A surface built from β-strands and short loops poses an awkward chemical problem: aromatic side chains lie among charged groups and backbone amides, and a binder must cover the former without leaving the latter short of partners. Here that surface belongs to a pyrimidine/purine nucleoside phosphorylase from unclassified Gallionellaceae, and the binder is an antibody Fv. Every structure and binding outcome below is a computed prediction, not a measurement.

Target sequence, possibly one domain of the protein: MSDKFDNVSVGKKANVFFDGKCVSHSVYFPDGSRKTCGVILPGSQLTFNVGAPELMEITAGTCSVKIAGESAFRTYAAGDSFKVAENGSFEIRTAADTVDYVCSFG

Starting design: VH: QVQLQESGPGLVKPSQTLSLTCTVSGGSISSSLSSWSWIRQPPGKGLEWIGVIYSSGKAEYSPSLKSRVSISWDTSKNQFSLKLSSVTPADTAVYYCARRTFEDYSLYFGYWGQGTMVTVSS VL: QSALTQPPSVSGTPGQSVTISCAGANNNGGNNYDVSWYQQLPGTAPKLMIYKNNKRPSGIPDRFSGSKSGNTASLTISGLQAEDEADYYCASDLFGVYTVFGTGTKLTVL

Structure prediction before any mutation:
């Protein structure tokens, strides 16, 4: 498992959500597609609404996630992932640690 | 200068597959950080994005059309194509091909074909 | 795809300025997406007028300008001319890979 992307362009302007509690940079691949690499600060409780389907891969830290339509929160740690359906939503909660992630779309 | 030209039948019967080709000249379809899209416009209505094919050959589609659409390419002919299956009169539109350009963190359509009218009628 | 809302129509007189808005949905409290603008004259393909919110491609008159504040982008046409009468669309990929066009605005020059 690689801990970096090779041969990519990185957007210099950050994507800032929820008054800075979630921050990411867009990563552009040679084929023109995009992912984001981001962090969610400790002590956050955030609800994300999505358009395109998303794959959220946790790369560091531990969080609790409830996907809309599911009955309970589940714990995700480094190496874990979850999918969010088109036009769906999820709530993510962080405790003492920063959570790192990679988000893929489509 | 990059130029795009759509070609294909102007009339398609309901339940058949609409098939269009976009021929690109003045630049390579496989150039990096560019991708290629189909966009349509029903008469009197707005623009509707159909999908994109990336330089890798991977495609992504509008959710409203995903079950009926495919976009493919032929790099030896410098062409990309649209197939839309099971058409109805609601698919009547002008169909455009366009280059989706990434520049300075922005995606935009700088080059468009002139458009081709496709009528779906029995 | 209703994520970018434009007024259905705007009008102005020759020599005046008009502004066309493009309002995006609140993307999780974020507003870091870029908008491009397209002019469509009757019977023609759309033409790129503005990209990256405020950048003008070569050959586009400087009376066309763009801006973005929060979730609202604006196209301003100063020194309005009869040939500016057209439909105008904004576009963005504000939810990842899917491109969304705005609802469209008919500009009438009176």
């Amino acid at each position: 498992m690689s801990d970096k992307f090779d041969n990519v362009s990185v957007g210099k302007k950050a994507n800032v959500f929820f008054d800075g509690k979630c921050v990411s940079h867009s990563v552009y691949f040679p084929d023109g597609s995009r992912k984001t690499c981001g962090v969610i600060l400790p002590g956050s409780q955030l609800t994300f609404n999505v358009g395109a389907p998303e794959l959220m891969e946790i790369t560091a830290g531990t969080c609790s996630v409830k996907i809309a339509g599911e009955s309970a929160f589940r714990t995700y740690a480094a190496g874990d992932s979850f999918k969010v359906a088109e036009n769906g939503s999820f709530e993510i909660r962080t405790a003492a640690d920063t959570v790192d992630y990679v988000c893929s779309f489509g | 200068q990059v130029q795009l030209q759509e070609s294909g039948p102007g009339l398609v019967k309901p339940s058949q597959t609409l098939s269009l080709t976009c021929t690109v000249s003045g630049g390579s379809i496989s150039s990096s950080l560019s991708s290629w899209s189909w966009i349509r416009q029903p008469p009197g209505k707005g623009l509707e994005w159909i999908g994109v094919i990336y330089s890798s050959g991977k495609a992504e589609y509008s959710p409203s059309l995903k079950s009926r659409v495919s976009i493919s390419w032929d790099t030896s002919k410098n062409q990309f194509s649209l197939k839309l299956s099971s058409v109805t009169p609601a698919d009547t539109a002008v169909y455009y091909c366009a280059r989706r350009t990434f520049e300075d963190y922005s995606l935009y359509f700088g080059y468009w074909g002139q458009g081709t009218m496709v009528t779906v009628s029995s | 795809q209703s994520a970018l809302t434009q007024p259905p129509s705007v009008s102005g007189t020759p020599g005046q300025s008009v502004t066309i808005s493009c309002a995006g949905a609140n993307n999780n409290g974020g507003n870091n997406y870029d908008v491009s603008w397209y002019q469509q004259l009757p019977g023609t393909a759309p033409k790129l007028m503005i990209y990256k919110n405020n950048k003008r491609p070569s050959g586009i008159p400087d009376r066309f300008s763009g801006s973005k504040s929060g979730n609202t982008a604006s196209l301003t046409i100063s020194g309005l001319q009869a040939e500016d009468e057209a439909d105008y669309y904004c576009a963005s990929d504000l939810f990842g890979v899917y491109t969304v066009f705005g609802t469209g605005t008919k500009l009438t020059v009176l």

The prefixes H: and L: mark the heavy and light chains, each numbered sequentially, and target residues carry no prefix. The starting design, which cannot be placed reliably on the target, is the initial running best.

Round 1 changes H:S34H in CDR-H1, H:Y54R in CDR-H2, L:N32V in CDR-L1 and L:F95H in CDR-L3, none of which has known contacts to lose. Predicted affinity decreases, and the starting design stays. The binding position remains uncertain, so no contact can explain the drop.

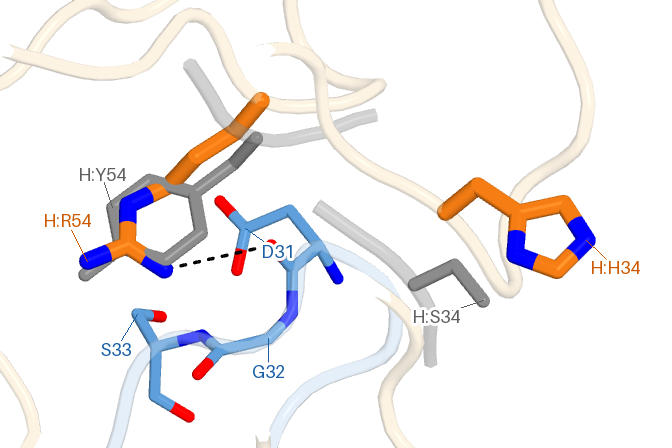
H:Y54R and H:S34H near Asp31, Gly32 and Ser33, with old side chains gray, new ones orange and target residues blue. Only one of the repeated predictions is pictured each time, with dashes for its possible hydrogen bonds; the text goes by what most predictions agree on, which may be fewer bonds.

Round 2 tries H:L33F in CDR-H1, L:G30N in CDR-L1 and L:F95Y, again without known contacts. This design is predicted to bind more tightly and becomes the running best. A defined interface appears: H:Phe33 rests against Phe29 and Pro30, pairing its backbone with that of Pro30. L:Asn30 lies against Asn15 and Phe17 and hydrogen-bonds to the Val16 backbone, while L:Tyr95 grazes Ala52. An aromatic ring on one side and an amide on the other plausibly fix the orientation, though the three changes share the credit.

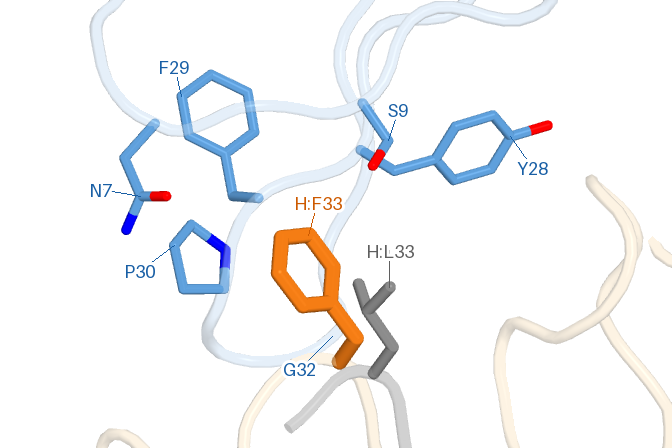
H:L33F with Tyr28, Phe29, Pro30 and nearby target residues.

Round 3 pairs H:Y108A, at a CDR-H3 residue without lasting target contact, with L:V97P, at a CDR-L3 valine that skims Ala52, Phe105 and Gly106. Predicted affinity increases sharply, and both changes are carried forward. L:Pro97 sits against Ala52 and Phe105, while H:Ala108 stays clear of the target. H:Phe33 adds Val8 and Tyr28, and the framework residue H:Lys66 forms a salt bridge with Glu86, although L:Asn32 loses contacts along Lys13 to Asn15. Proline may stiffen the loop while offering a nonpolar ring, but removing the tyrosine could also let the loops settle.

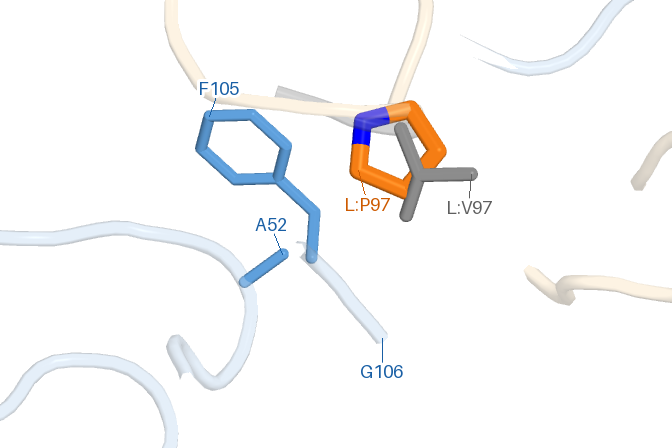
L:V97P with Ala52, Phe105 and Gly106.

Round 4 turns to CDR-H2 with H:S55T and H:S56N. Both serines hydrogen-bond to Asp31, H:Ser55 backbone to backbone. The pair is expected to hurt and is set aside. The new residues keep those bonds and H:Thr55 adds another, but H:Tyr54 slips off Asp31 and L:Gly96 loses its backbone bond to Arg34. Larger side chains may crowd this turn of the target.

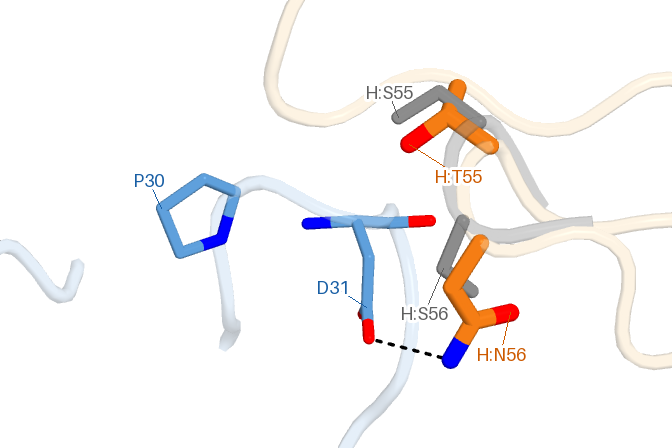
H:S55T and H:S56N with Pro30 and Asp31.

Round 5 combines H:S56N with H:Y54L, replacing the serine bonded to Asp31 and a tyrosine that covers Asp31, Gly32 and Ser33. The design is predicted to bind far more weakly. It has no dependable placement. Since H:Asn56 left the complex intact in round 4, suspicion falls on the leucine, whose branched side chain may cover this stretch less well than a flat ring.

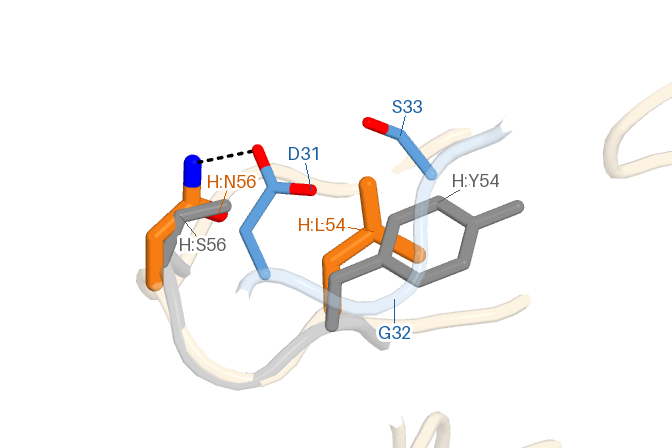
H:Y54L and H:S56N with Asp31, Gly32 and Ser33.

Round 6 makes the changes H:S34V, H:S55T, H:E60D and L:L94K. H:Ser34 brushes Pro30 to Gly32, H:Ser55 pairs with the Asp31 backbone, H:Glu60 leans on Gly106, and L:Leu94 has no regular partner. Predicted affinity is essentially unchanged, so the round 3 design stays. H:Thr55 keeps the backbone bond, H:Val34 and H:Asp60 make only glancing contact, and L:Lys94 makes none that lasts. Hydrogen bonds from L:Asn30 to Val16 and L:Tyr98 to Glu86 disappear, so small gains and losses may cancel.

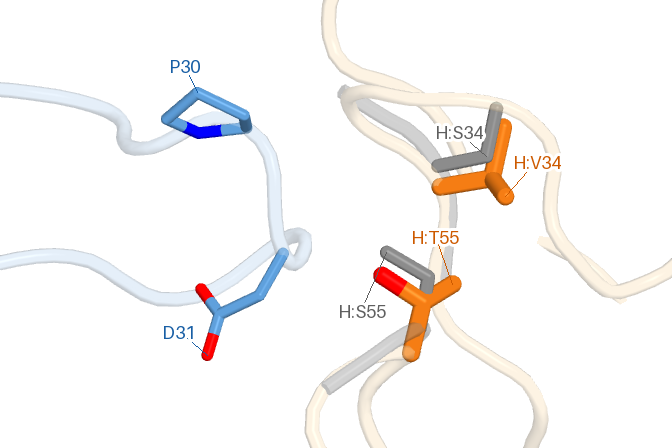
H:S55T and H:S34V with Pro30 and Asp31.

Round 7 brings H:S55P, L:N28D, L:Y33M and L:Y98T. L:Asn28, in CDR-L1, nestles among Phe17, Phe18 and Phe48 and hydrogen-bonds to the backbones of Phe18 and Asn49. L:Tyr98 contacts Gly51, Ala52 and Glu86, H:Ser55 bonds to Asp31, and L:Tyr33 only grazes Lys13. Predicted affinity decreases steeply. No reliable complex forms, and several causes are plausible: proline has no backbone NH to donate, aspartate puts charge among phenylalanines, and threonine has little of tyrosine's reach.

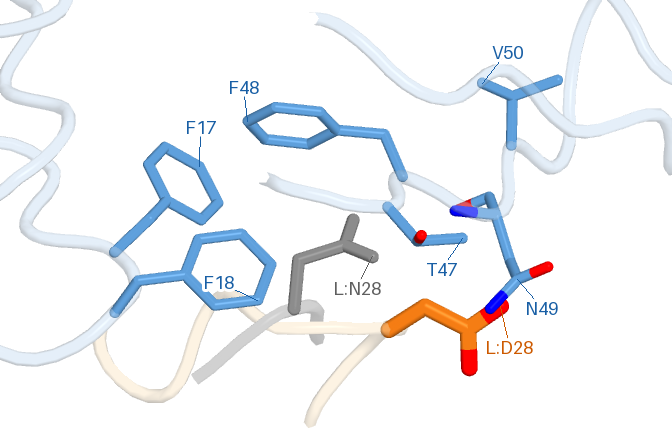
L:N28D with Phe17, Phe18 and Thr47 to Val50.

Round 8 tests H:F33V with L:N28Y. The phenylalanine spans Val8, Ser9, Tyr28, Phe29 and Pro30, and the asparagine occupies its niche beside Phe17. Together the changes are expected to hurt severely. The binding position becomes uncertain, perhaps because valine is too small for one site, tyrosine too bulky for the other, or both.

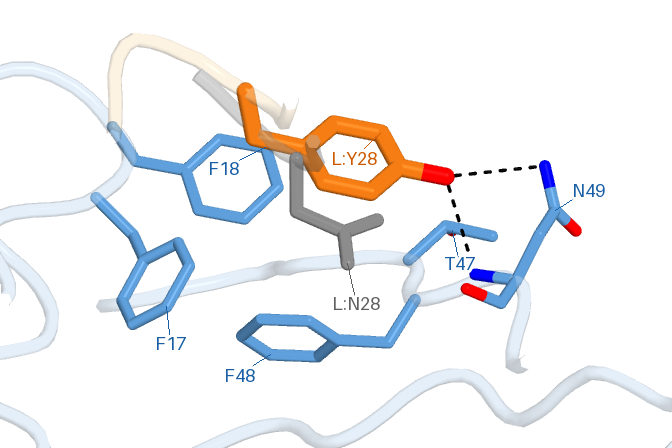
L:N28Y with Phe17, Phe18 and Thr47 to Asn49.

In round 9, H:Y54N replaces the ring over Asp31 to Ser33, L:N28R replaces the amide among the phenylalanines, and L:N53T alters a CDR-L2 residue in faint contact with Lys13. The result is predicted to bind much more weakly. Again there is no trustworthy placement. Acidic, aromatic and basic replacements for L:Asn28 have each accompanied this outcome, suggesting that a small neutral amide fits best, though none comes alone.

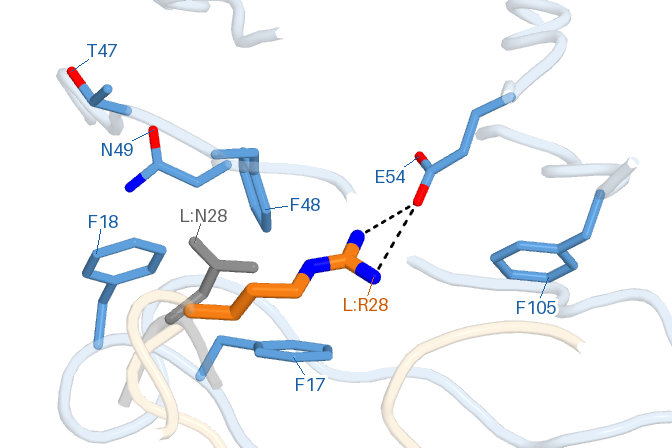
L:N28R with Phe17, Phe18, Phe48, Asn49 and nearby target residues.

Round 10 couples H:Y54H, over Asp31 to Ser33, with H:F102P, at a CDR-H3 residue lying against Ser9 and Tyr28. Predicted affinity decreases greatly. H:His54 preserves the tyrosine's contacts and adds a hydrogen bond to the Gly32 backbone, but H:Pro102 loses touch with the target and the bond from L:Gly96 to Arg34 goes. Lost aromatic packing or a proline-distorted CDR-H3 may be responsible, although histidine cannot be cleared.

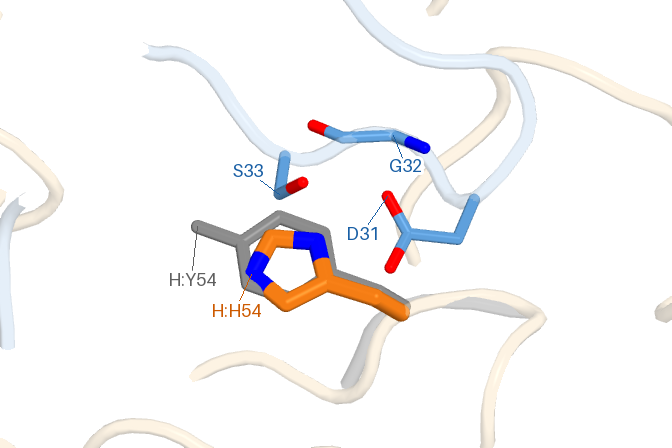
H:Y54H with Asp31, Gly32 and Ser33.

Round 11 changes L:N27H, L:P97T and L:Y98H. The asparagine skims Phe17, the proline meets Ala52 and Phe105, and the tyrosine lies on Gly51 and Ala52 while bonding to Glu86. These changes are expected to hurt. L:His27 remains peripheral, L:Thr97 keeps only Phe105, and L:His98 keeps only Ala52, probably being too short to reach Glu86. L:Asn30 also loses Asn15 and Val16, so the light chain's fit seems to loosen broadly.

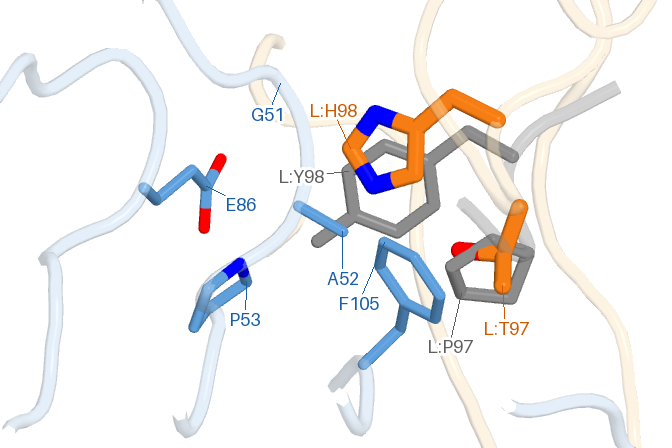
L:Y98H and L:P97T with Gly51, Ala52, Pro53, Glu86 and Phe105.

Round 12 introduces H:F33T, at the ring lying on Val8, Ser9 and Tyr28 to Pro30, and L:D34T, at a CDR-L1 aspartate salt-bridged to Lys13. The design is predicted to bind far more weakly. H:Thr33 merely brushes Pro30 and Asp31, L:Thr34 has no persistent contact, and the hydrogen bonds around Asp31 reshuffle. Threonine apparently replaces neither a broad nonpolar face nor a negative charge.

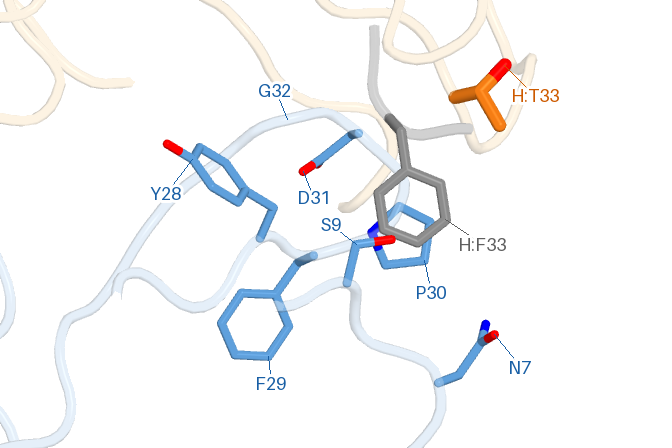
H:F33T with Ser9, Tyr28, Phe29, Pro30 and nearby target residues.

Round 13 applies H:S32G and H:S56K together with the reversions H:F33L and L:N30G. The serines respectively graze Pro30 and bond to Asp31, while H:Phe33 and L:Asn30 hold the patches around Phe29 and Val16. Predicted affinity decreases drastically. As at the start, the Fv cannot be placed with confidence. This fits a need for the ring at H:33, though any of the four changes could contribute.

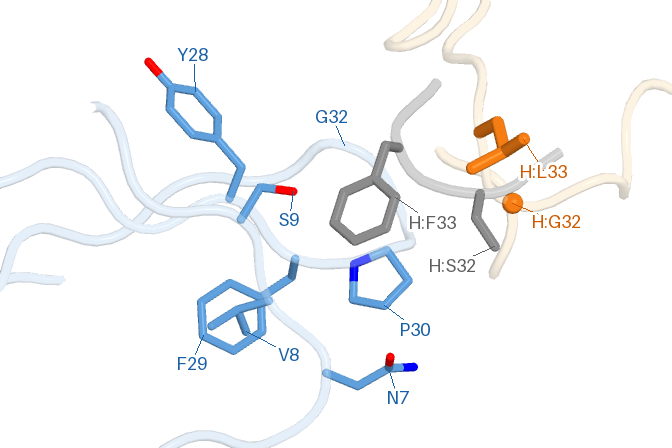
H:F33L and H:S32G with Val8, Tyr28, Phe29, Pro30 and nearby target residues.

Round 14 pairs L:N30G with L:N32G. L:Asn30 contacts Asn15 to Phe17, and L:Asn32 hydrogen-bonds to Lys13 and the Ala14 backbone. Removing both side chains is expected to hurt. The complex persists, but the glycines touch it only lightly. L:Gly29 and L:Asn31 make new backbone bonds to Phe18 and Val16, while L:Asn28 loses its bond to Phe18 and L:Gly96 its bond to Arg34. The more flexible loop seems to rearrange without recovering what the amides supplied.

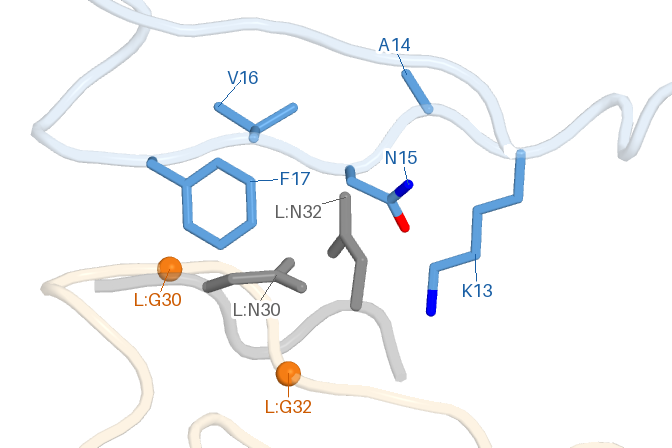
L:N30G and L:N32G with Lys13 to Phe17.

Round 15 revisits H:S34V, H:S55T and H:E60D, at residues touching Pro30 to Gly32, Asp31 and Gly106 respectively, and adds H:L107D, at a CDR-H3 leucine resting on Tyr28. This design is predicted to bind more tightly and becomes the running best. The repeated changes make the same contacts as in round 6, H:Asp107 has no lasting partner, and H:Phe102 leaves Ser9 and Tyr28. Contacts do not explain the gain. Comparison with round 6 suggests that H:L107D helps or that L:L94K masked a benefit there. The loss of the H:Phe102 contacts here also makes packing alone a doubtful explanation for round 10.

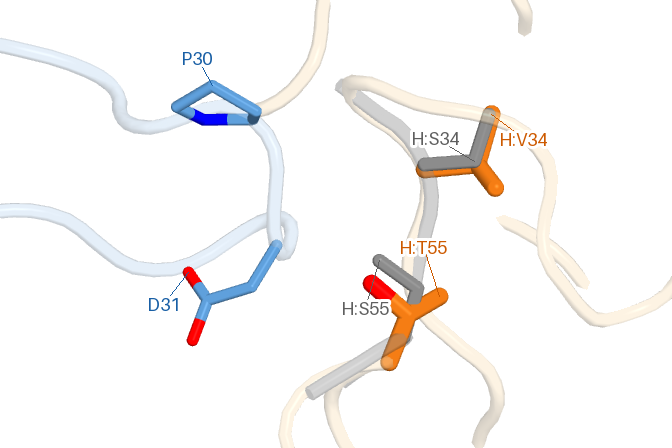
H:S55T and H:S34V with Pro30 and Asp31.

Round 16 combines H:S56N, at the serine bonded to Asp31, with L:N31P, at a CDR-L1 residue without a regular partner. Predicted affinity decreases. H:Asn56 keeps the bond, L:Pro31 grazes Val16, and a few contacts appear elsewhere, but H:Tyr54 comes off Asp31 as in round 4. That recurrence hints that asparagine crowds the tyrosine, although the proline may also matter.

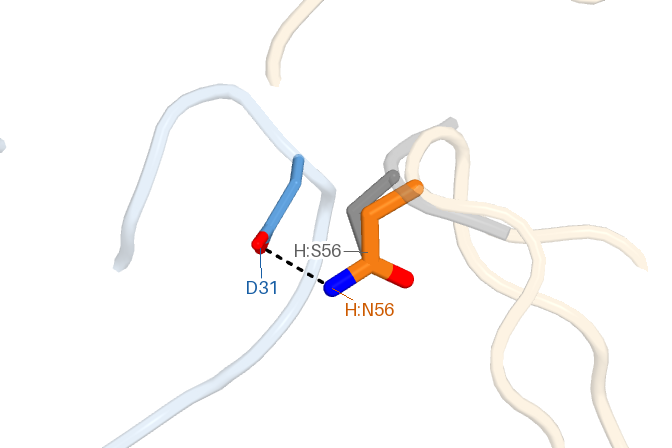
H:S56N with Asp31.

Round 17 changes H:V34T, L:N30Y, L:D34Y and L:G96Q. The valine skims Asp31 and Gly32, the asparagine bonds to the Val16 backbone, the aspartate pairs with Lys13, and the glycine's backbone bonds to Arg34. The design is predicted to bind more weakly and is set aside. H:Thr34 stays marginal, L:Tyr30 contacts Phe17 and bonds to Asn15, L:Tyr34 lies against Lys13, and L:Gln96 meets Arg34 and Phe105. The added bulk apparently fails to repay the salt bridge and hydrogen bonds it replaces.

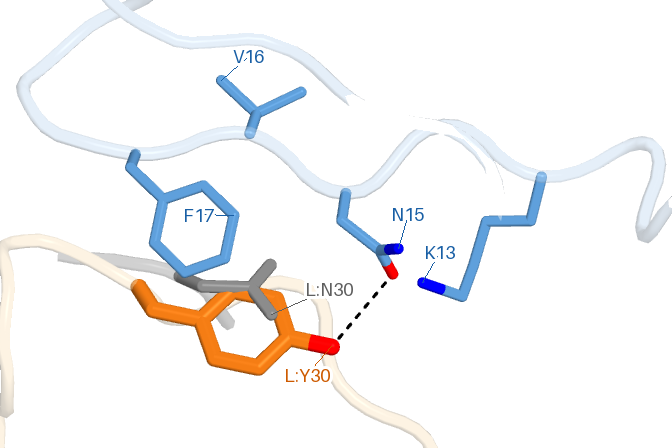
L:N30Y with Lys13, Asn15, Val16 and Phe17.

The best design overall comes from round 15. It carries H:L33F, H:S34V, H:S55T, H:E60D, H:L107D, H:Y108A, L:G30N, L:F95Y and L:V97P, has a confidently modelled interface, and is predicted to bind far more tightly than the start.

Final design: VH: QVQLQESGPGLVKPSQTLSLTCTVSGGSISSSFVSWSWIRQPPGKGLEWIGVIYTSGKADYSPSLKSRVSISWDTSKNQFSLKLSSVTPADTAVYYCARRTFEDYSDAFGYWGQGTMVTVSS VL: QSALTQPPSVSGTPGQSVTISCAGANNNGNNNYDVSWYQQLPGTAPKLMIYKNNKRPSGIPDRFSGSKSGNTASLTISGLQAEDEADYYCASDLYGPYTVFGTGTKLTVL

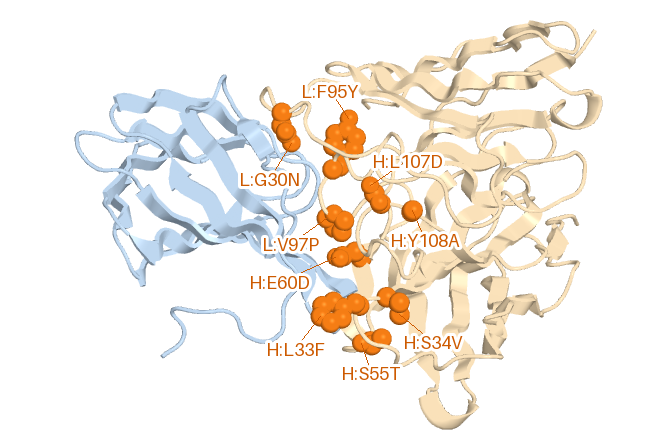
The whole final complex, with the target pale blue, the binder pale orange and side chains that differ from the start as orange spheres.

Because every round makes several changes, the preferences at single positions remain inferences. On the heavy chain, the predictions favor phenylalanine at H:33 against Val8 and Tyr28 to Pro30, tyrosine at H:54 over Asp31 to Ser33, and small residues beside Asp31: serine or threonine at H:55 and serine at H:56. The favored design also has H:Tyr105 against Ser9 and Tyr28, H:Lys58 bonded to the Phe105 backbone, and H:Pro63 and H:Lys66 at Glu86, all untested by substitution.

On the light chain, they favor asparagines at L:28, L:30 and L:32 to hydrogen-bond with the target's backbone, and an acid at L:34 for Lys13. In CDR-L3 they favor glycine at L:96 beside Arg34, proline at L:97 against Ala52 and Phe105, and tyrosine at L:98 to reach Glu86. They argue against shrinking the contacting aromatics, placing proline at H:55 or H:102, putting charge or bulk at L:28, and trading well-placed polar bonds for extra packing.